Researcher: A tryptophan on one of the target's helices marks this site, along with a phenylalanine, several leucines and some charged residues. The target is cellulose synthase from Methylobacterium, possibly just one domain, and the binder is a 63-residue minibinder.

Target sequence: MSTPDTHLMAQRPRWRLFLRVLAARLDSVLDADQRDALLRDVGADMARGAALPPVSTLDALEDEINEVLSDLGWGRASLALDEAARVLSIVHTHLPTIGSIEGRHGPWLSAVLEGLYTSWLAQQPHAAPGLVARRTARRTKDVLVLTYGKDSAMTGSPA

Starting binder: MSRRRRRRRRRDAAKIAFRALYRSLLSLYERIRRNGGSSDDEEKARALLEFIRAVLEAYRELQ

Here is the predicted structure of the unmutated complex.
Amino acid sequence: MSTPDTHLMAQRPRWRLFLRVLAARLDSVLDADQRDALLRDVGADMARGAALPPVSTLDALEDEINEVLSDLGWGRASLALDEAARVLSIVHTHLPTIGSIEGRHGPWLSAVLEGLYTSWLAQQPHAAPGLVARRTARRTKDVLVLTYGKDSAMTGSPA
Amino acid sequence: MSRRRRRRRRRDAAKIAFRALYRSLLSLYERIRRNGGSSDDEEKARALLEFIRAVLEAYRELQ
Repeated sequence: MSTPDTHLMAQRPRWRLFLRVLAARLDSVLDADQRDALLRDVGADMARGAALPPVSTLDALEDEINEVLSDLGWGRASLALDEAARVLSIVHTHLPTIGSIEGRHGPWLSAVLEGLYTSWLAQQPHAAPGLVARRTARRTKDVLVLTYGKDSAMTGSPA
Repeated sequence: MSRRRRRRRRRDAAKIAFRALYRSLLSLYERIRRNGGSSDDEEKARALLEFIRAVLEAYRELQ
């Protein structure tokens, strides 16, 4: 399965070590809310820098997303519409782990993905306003499930 | 040819991620400097400057 690769991502040990040290230092100086806000901003800015073209089907959107994720080495997305709940389900697999210590970067990358998916999906034509991607309780070591839908804090309040 | 385009795209994607991180860290740093004055704010500002420098060094290596 794994083939040696001479591209820039083949230098992943330095990349992974850098991200691990950075994540640990961010945790030491920011509380969780500050960290998540910062990282969601990072994700949103990444989405603007790697904007997706307008597409007409969910499969095409998934393909465009996975092109960028492949370039990043950040795993793969699977999109499915949950018509009963009126949300888009996002299953993110092969989520990279930084270092050998599970959990140190889980909330770190999860928050980046929340911002990334929120911004990417808002770029599509006819995107409904006010929708956000947020992680669910479903996760394993390398799988993260998010939903893109109305923020529950907004559903009962005209703002 | 397509391999070279893919490698260039991967490098470009990594640059986008580091640039976004740099901008967000800098924005947070500036906000703390504008509002802060406590010793806790000073420690956060110092740590953020170290992070910003490290991100800039990593970004330069991708150029």

How does the binder sit?

Modeller: Its first helix runs along the target's Trp15, Leu22, Val42, Met46 and Leu72, while its second lies against the target's Phe18, Arg25 and Val29. These structures are predictions, and every verdict on binding comes from scoring their interfaces, not from measurement.

Researcher: What does p.Ala20Leu do in the binder's first helix?

Modeller: It scores far below the start. The alanine nestles against the target's Val42, Asp45 and Met46, and with leucine no reliable pose emerges. The helices probably approach too closely here for a larger side chain.

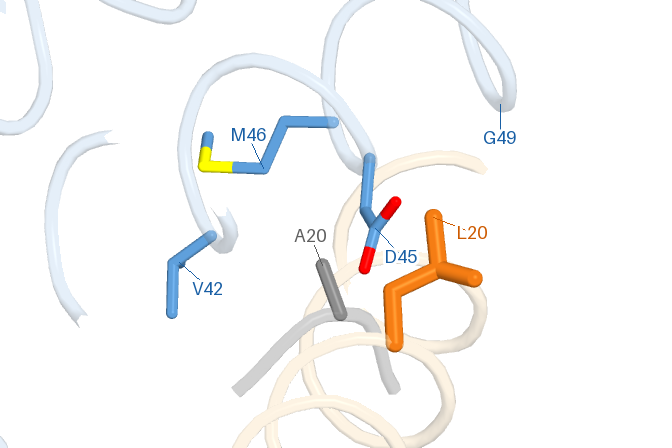
Close-up of p.Ala20Leu by target Val42, Asp45 and Met46, with the old side chain gray, the new one orange and target residues blue. Each close-up shows one of several predicted models, with close polar atoms joined by dashes; some don't hold up in repeat predictions, and the text doesn't count them.

Researcher: And p.Val55Thr, in the second helix?

Modeller: It is predicted to be neutral. Valine only grazes the target's Phe18, and the similarly shaped threonine grazes that ring and Leu22, so little seems at stake in this pose. The start remains the working design.

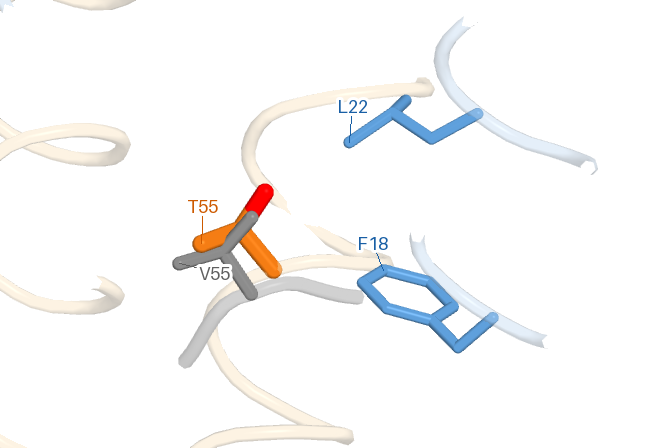
Close-up of p.Val55Thr with target Phe18 and Leu22.

Researcher: What about p.Leu21Arg?

Modeller: Predicted binding is greatly reduced. The leucine rests against the target's Leu22 and Val42, and the arginine design has no dependable placement. Burying a charge among those hydrocarbon side chains is the likely cost.

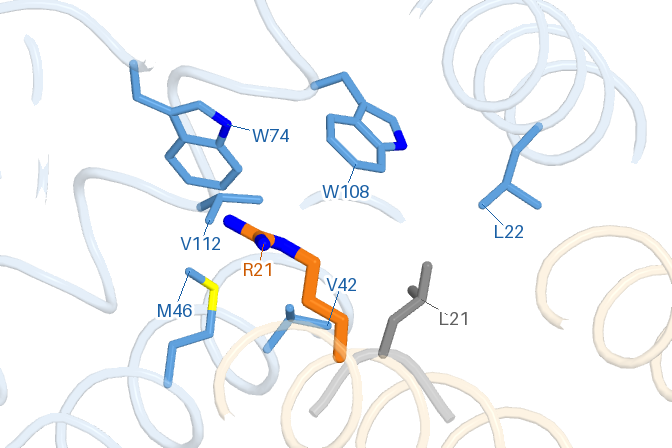
The p.Leu21Arg variant laid onto the earlier pose, near target Leu22, Val42 and Met46.

Researcher: How does p.Arg10Val fare?

Modeller: It is inferior by the score. Arginine reaches the target's His7 and Asp71, whereas valine keeps only Asp71. The binder's neighbouring Arg9 also loses its salt bridge to Asp71, which may outweigh closer packing of the binder's Val55 on the target's Phe18.

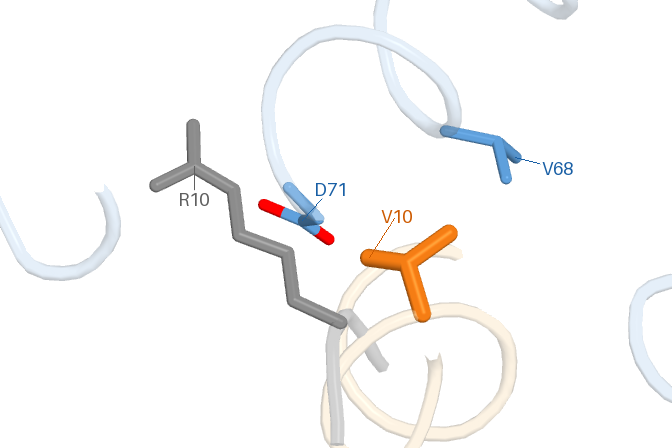
Close-up of p.Arg10Val by target Val68 and Asp71, with the old binder laid onto the new pose.

Researcher: What happens with p.Ser24Lys?

Modeller: It is computed to be strongly unfavorable. Serine lightly brushes the target's Leu38, Asp41 and Val42, and lysine leaves the pose uncertain. A positive charge might seem suited to the nearby aspartates, but the long side chain may not fit.

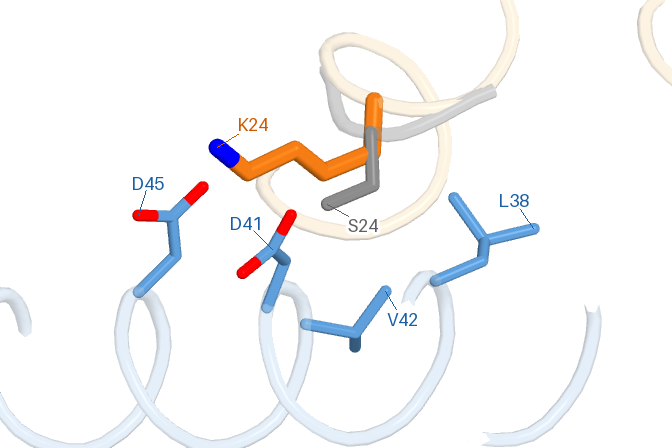
Close-up of p.Ser24Lys with target Leu38, Asp41, Val42 and Asp45.

Researcher: And p.Arg11Asp/p.Ala14Val together?

Modeller: Predicted binding is essentially unchanged, and neither is kept. Binder position 11 makes no lasting contact either way, while position 14 trades a light touch on the target's Trp15 and Leu72 for one on Asp71 and Leu72. Both look peripheral in this pose.

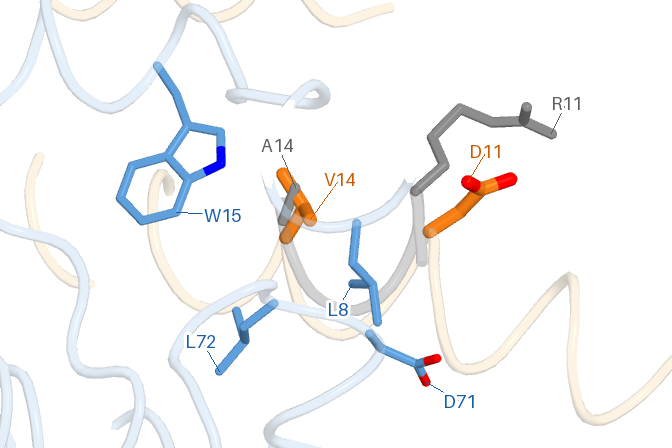
Close-up of p.Arg11Asp/p.Ala14Val with target Trp15, Asp71 and Leu72.

Researcher: What does p.Ala54Glu do?

Modeller: It is predicted to be deleterious. The alanine sits against the target's Phe18, and with glutamate the binder cannot be placed with confidence. A carboxylate is probably a poor partner for that nonpolar ring.

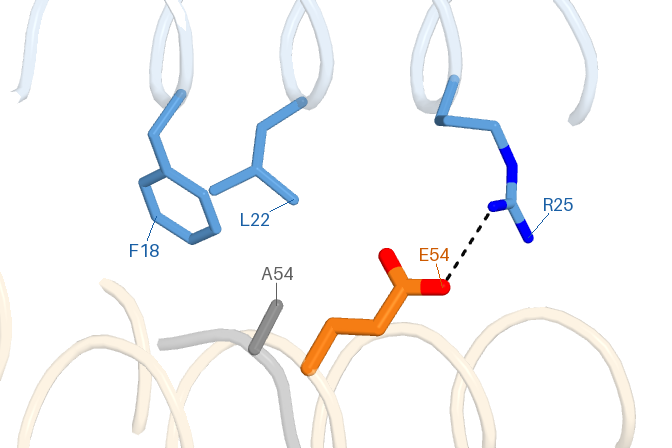
Close-up of p.Ala54Glu with target Phe18, Leu22 and Arg25.

Researcher: How about p.Ser24Asn?

Modeller: It scores above the start and becomes the working design. Where serine hardly made contact, asparagine lies against the target's Asp41 and Val42 and hydrogen-bonds to Asp45. The binder's Arg23 loses its salt bridge to Asp45, but a compact amide apparently fills the gap well enough to compensate.

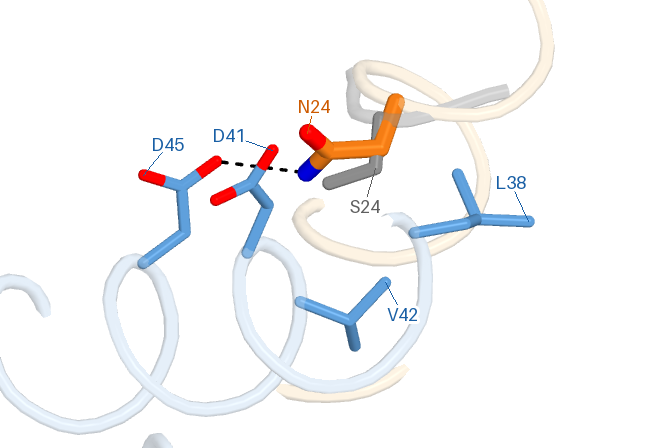
Close-up of p.Ser24Asn with target Asp41, Val42 and Asp45.

Researcher: What comes of p.Arg9Glu/p.Glu50Trp?

Modeller: The pair scores below the working design. The binder's Arg9 forms a salt bridge with the target's Asp71, and its Glu50 with the target's Arg25, while neither replacement holds a steady contact. New contacts from the binder's Arg10 and Arg11 seem not to repay the losses, though the cost cannot be assigned to either mutation.

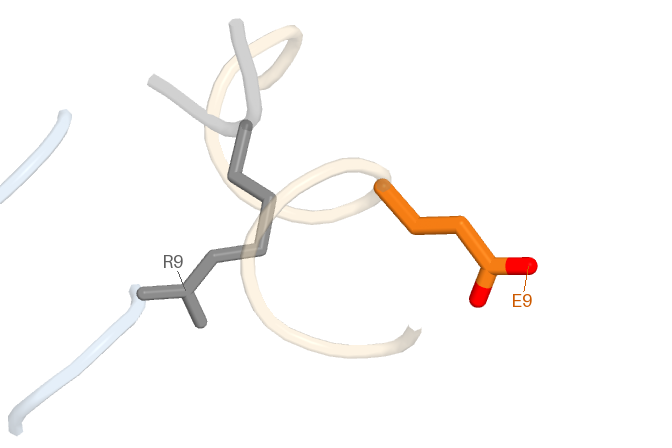
Close-up of p.Arg9Glu, with the old binder laid onto the new pose and no target residue near enough to draw.

Researcher: And p.Leu28Arg?

Modeller: Predicted binding is reduced. Leucine presses against Leu30 in a target loop, whereas arginine merely skims the target's Gln34, Ala37 and Leu38. It appears to give up hydrophobic packing without finding a charged partner.

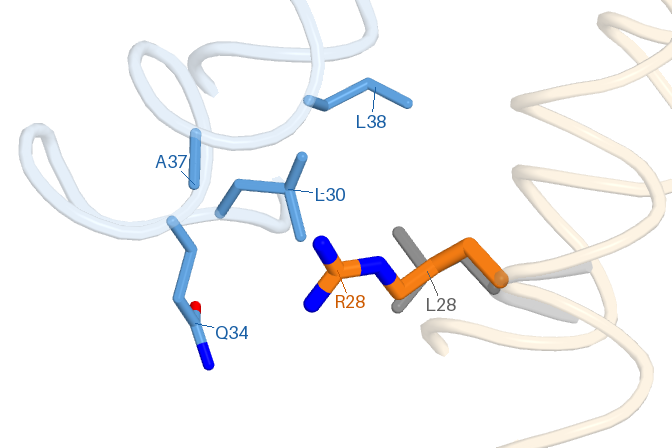
Close-up of p.Leu28Arg with target Leu30, Gln34, Ala37 and Leu38.

Researcher: What about p.Lys44Glu, in the second helix?

Modeller: It is far inferior by the score. Lysine lies against the target's Val29, and glutamate yields no trustworthy pose. The shorter side chain or the reversed charge may matter, but that contact alone does not explain so large a drop.

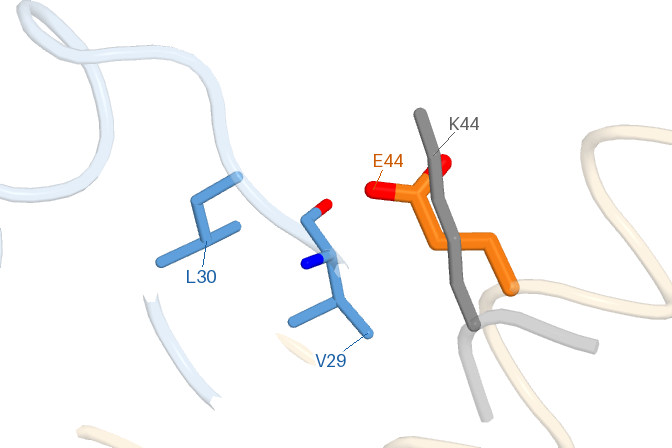
Close-up of p.Lys44Glu with target Val29 and Leu30.

Researcher: How does p.Ala17Val fare?

Modeller: It is computed to be strongly favorable, and joins Asn24 in the working design. Alanine contacts the target's Trp15 and Met46, while valine keeps Met46 and reaches Trp74 in a loop. Its extra methyl groups plausibly fill a hydrophobic hollow. The binder's Arg23 also regains its salt bridge to the target's Asp45.

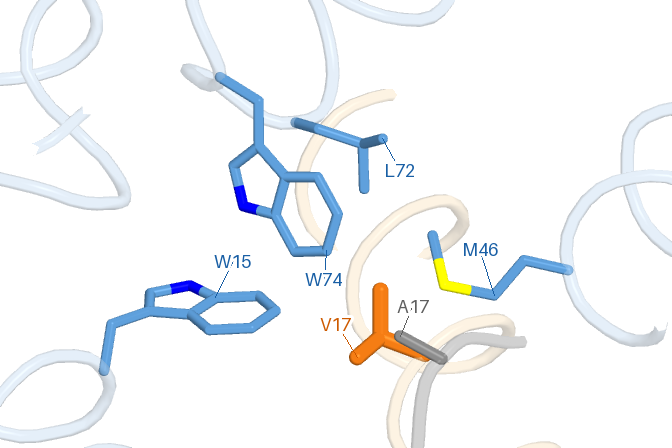
Close-up of p.Ala17Val with target Trp15, Met46, Leu72 and Trp74.

Researcher: What does p.Asn24Tyr do?

Modeller: It scores far below the working design. Asparagine's fit against the target's Asp41 and Val42, with its hydrogen bond to Asp45, gives way to an unresolved pose. Like lysine, tyrosine is probably too large for this space.

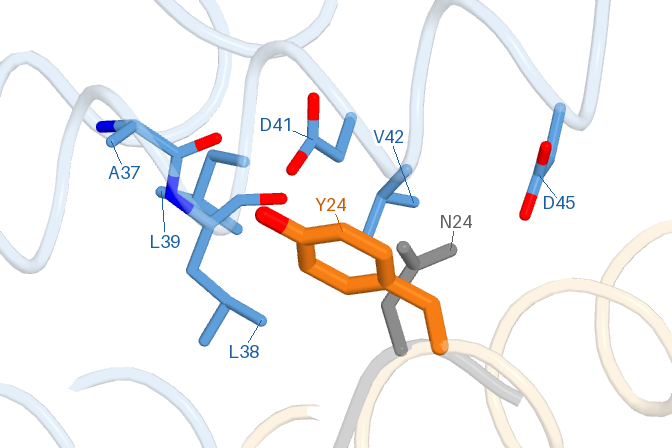
The p.Asn24Tyr variant laid onto the earlier pose, near target Asp41, Val42 and Asp45.

Researcher: And p.Asn24Lys/p.Phe51Tyr?

Modeller: Together they are predicted to be highly deleterious. The asparagine is lost, the binder's ring against the target's Leu22 and Arg25 gains a hydroxyl, and no convincing pose remains. Lysine at 24 is already costly alone, so this says little about the tyrosine.

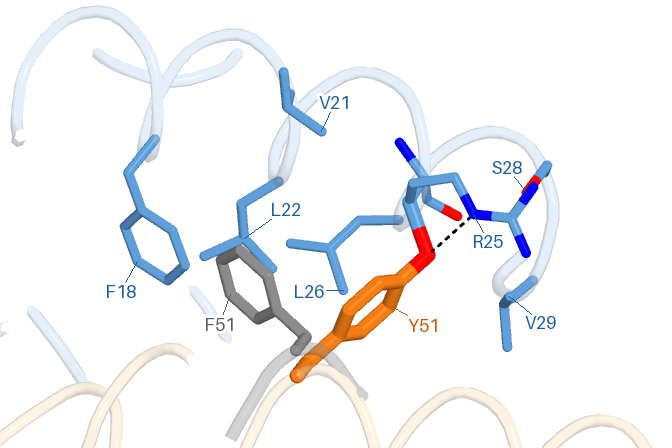
Close-up of p.Phe51Tyr with target Leu22, Arg25 and Leu26.

Researcher: What happens with p.Ala13Asn/p.Asn24Phe?

Modeller: Predicted binding is sharply reduced, and the placement is again uncertain. The binder's Ala13 sits against the target's Asp71 and Leu72, where asparagine could crowd the interface. Phenylalanine fits the pattern of excess bulk at 24, but either mutation could be responsible.

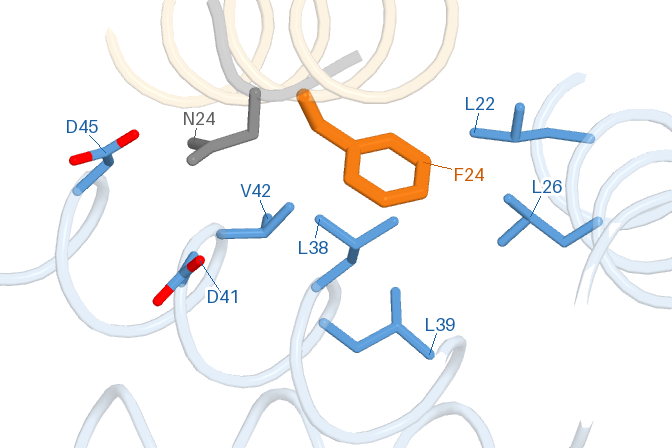
Close-up of p.Asn24Phe with target Leu38, Asp41, Val42 and Asp45.

Researcher: How about p.Arg10Met/p.Ala54Phe?

Modeller: The pair scores level with the working design and is not kept. Methionine retains arginine's contact with the target's Asp71 but loses the one with Asp5. Alanine at 54 has no steady contact in this background, while phenylalanine meets the target's Phe18 and Val21. A loss and a gain may cancel, and the ring's fit suggests that glutamate's trouble at 54 is charge more than size.

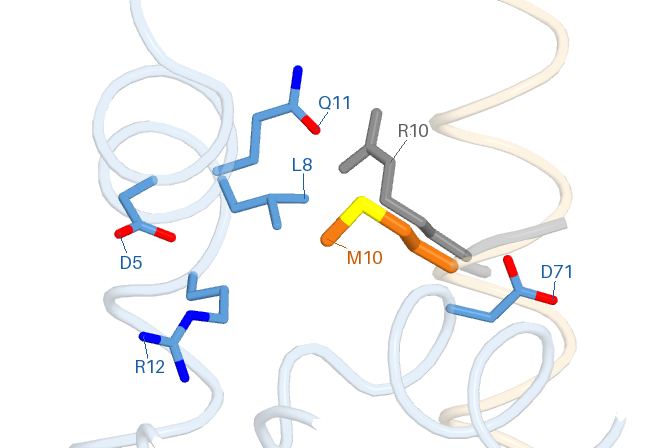
Close-up of p.Arg10Met with target Asp5, Leu8 and Asp71.

Researcher: And p.Ala58Tyr?

Modeller: It is predicted to be neutral, so alanine stays. Tyrosine keeps the contact with the target's Phe18, adds Trp15 and hydrogen-bonds to the target backbone at Arg14 and Trp15. Meanwhile the binder's Glu50 loses its salt bridge to the target's Arg25, which may offset those gains.

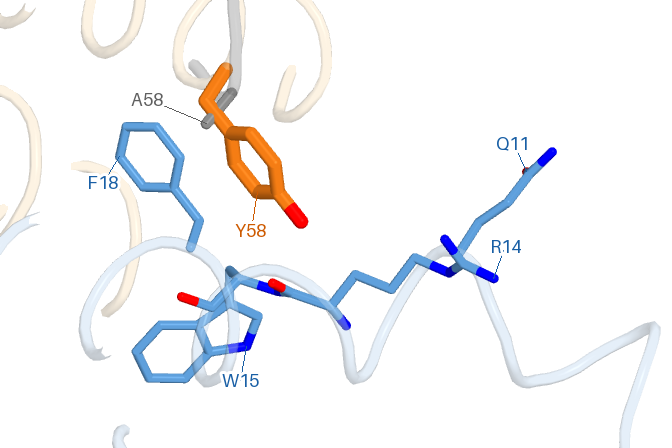
Close-up of p.Ala58Tyr with target Arg14, Trp15 and Phe18.

Researcher: What does p.Ala14Arg/p.Phe51Glu do?

Modeller: It is superior by the score, and both mutations enter the working design. Arginine at 14 lies against the target's Trp15, as alanine does. Glutamate at 51 preserves phenylalanine's contacts with the target's Leu22 and Arg25 and adds a salt bridge to Arg25. That charge pairing is a plausible source of the gain, but neither mutation is seen alone.

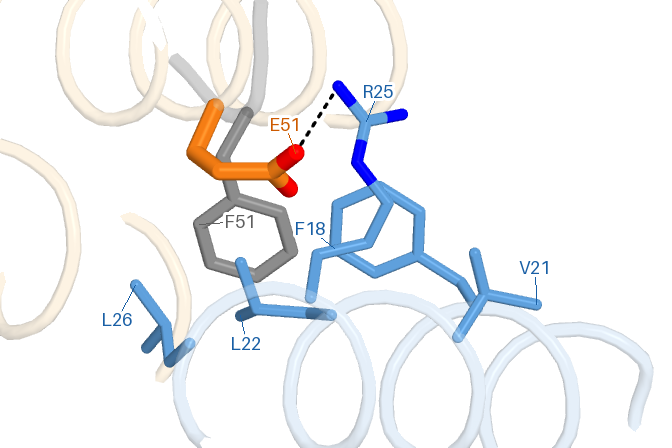
Close-up of p.Phe51Glu with target Leu22, Arg25 and Leu26.

Researcher: What about p.Val55Thr on this working design?

Modeller: Here it is computed to be strongly unfavorable. Both side chains contact the target's Phe18, but the binder shifts. Its Lys44 loses a hydrogen bond to the target's Gln34, its Ala47 leaves Val29, and its Glu51 leaves Leu22, although its Leu48, Ile52 and Tyr59 find new contacts. Valine now sits more firmly on the ring than at the start, which may explain why a hydroxyl is no longer tolerated.

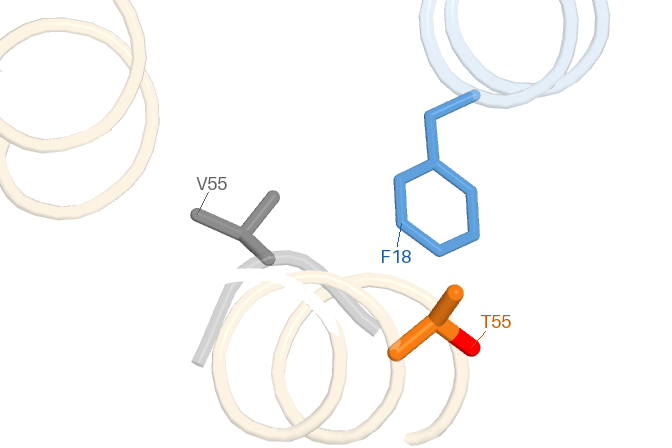
Close-up of p.Val55Thr by target Phe18, with the old binder laid onto the new pose.

Researcher: Which design is best overall?

Modeller: The one carrying p.Ala14Arg/p.Ala17Val/p.Ser24Asn/p.Phe51Glu. It scores far above the start, and its interface is predicted with confidence.

Final binder: MSRRRRRRRRRDARKIVFRALYRNLLSLYERIRRNGGSSDDEEKARALLEEIRAVLEAYRELQ

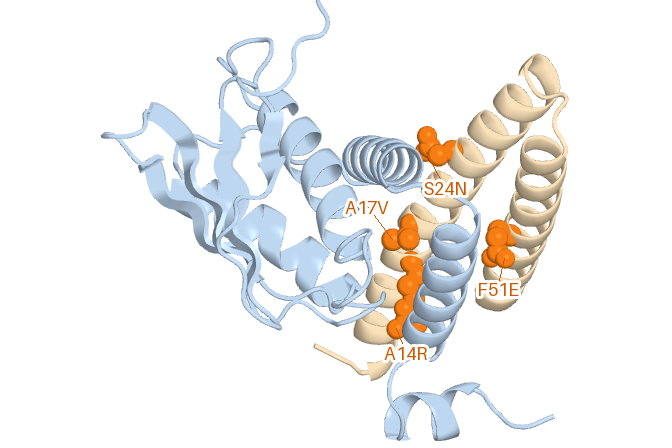
The whole final complex, with the target pale blue, the binder pale orange and side chains that differ from the start as orange spheres.

Researcher: So what does this target want from a binder?

Modeller: The predictions favor a closely fitted, hydrophobic first helix: valine at 17 against the target's Trp15, Met46 and Trp74, alanine at 20 against Val42, and leucines at 21 and 28 against Leu22 and Leu30 respectively. At 24 they favor asparagine, compact and able to hydrogen-bond to the target's Asp45. On the second helix they favor keeping Lys44 by the target's Val29, and nonpolar side chains at 54 and 55 by its Phe18.

Complementary charges flank this core: the binder's Arg9 pairs with the target's Asp71, its Arg23 with Asp45, and its Glu50 and Glu51 with Arg25, though their separate worth is unresolved. The predictions disfavor bulk at 20 and 24, arginine at 21 or 28, glutamate at 44 or 54, valine at 10, and threonine at 55 once that position packs against the target.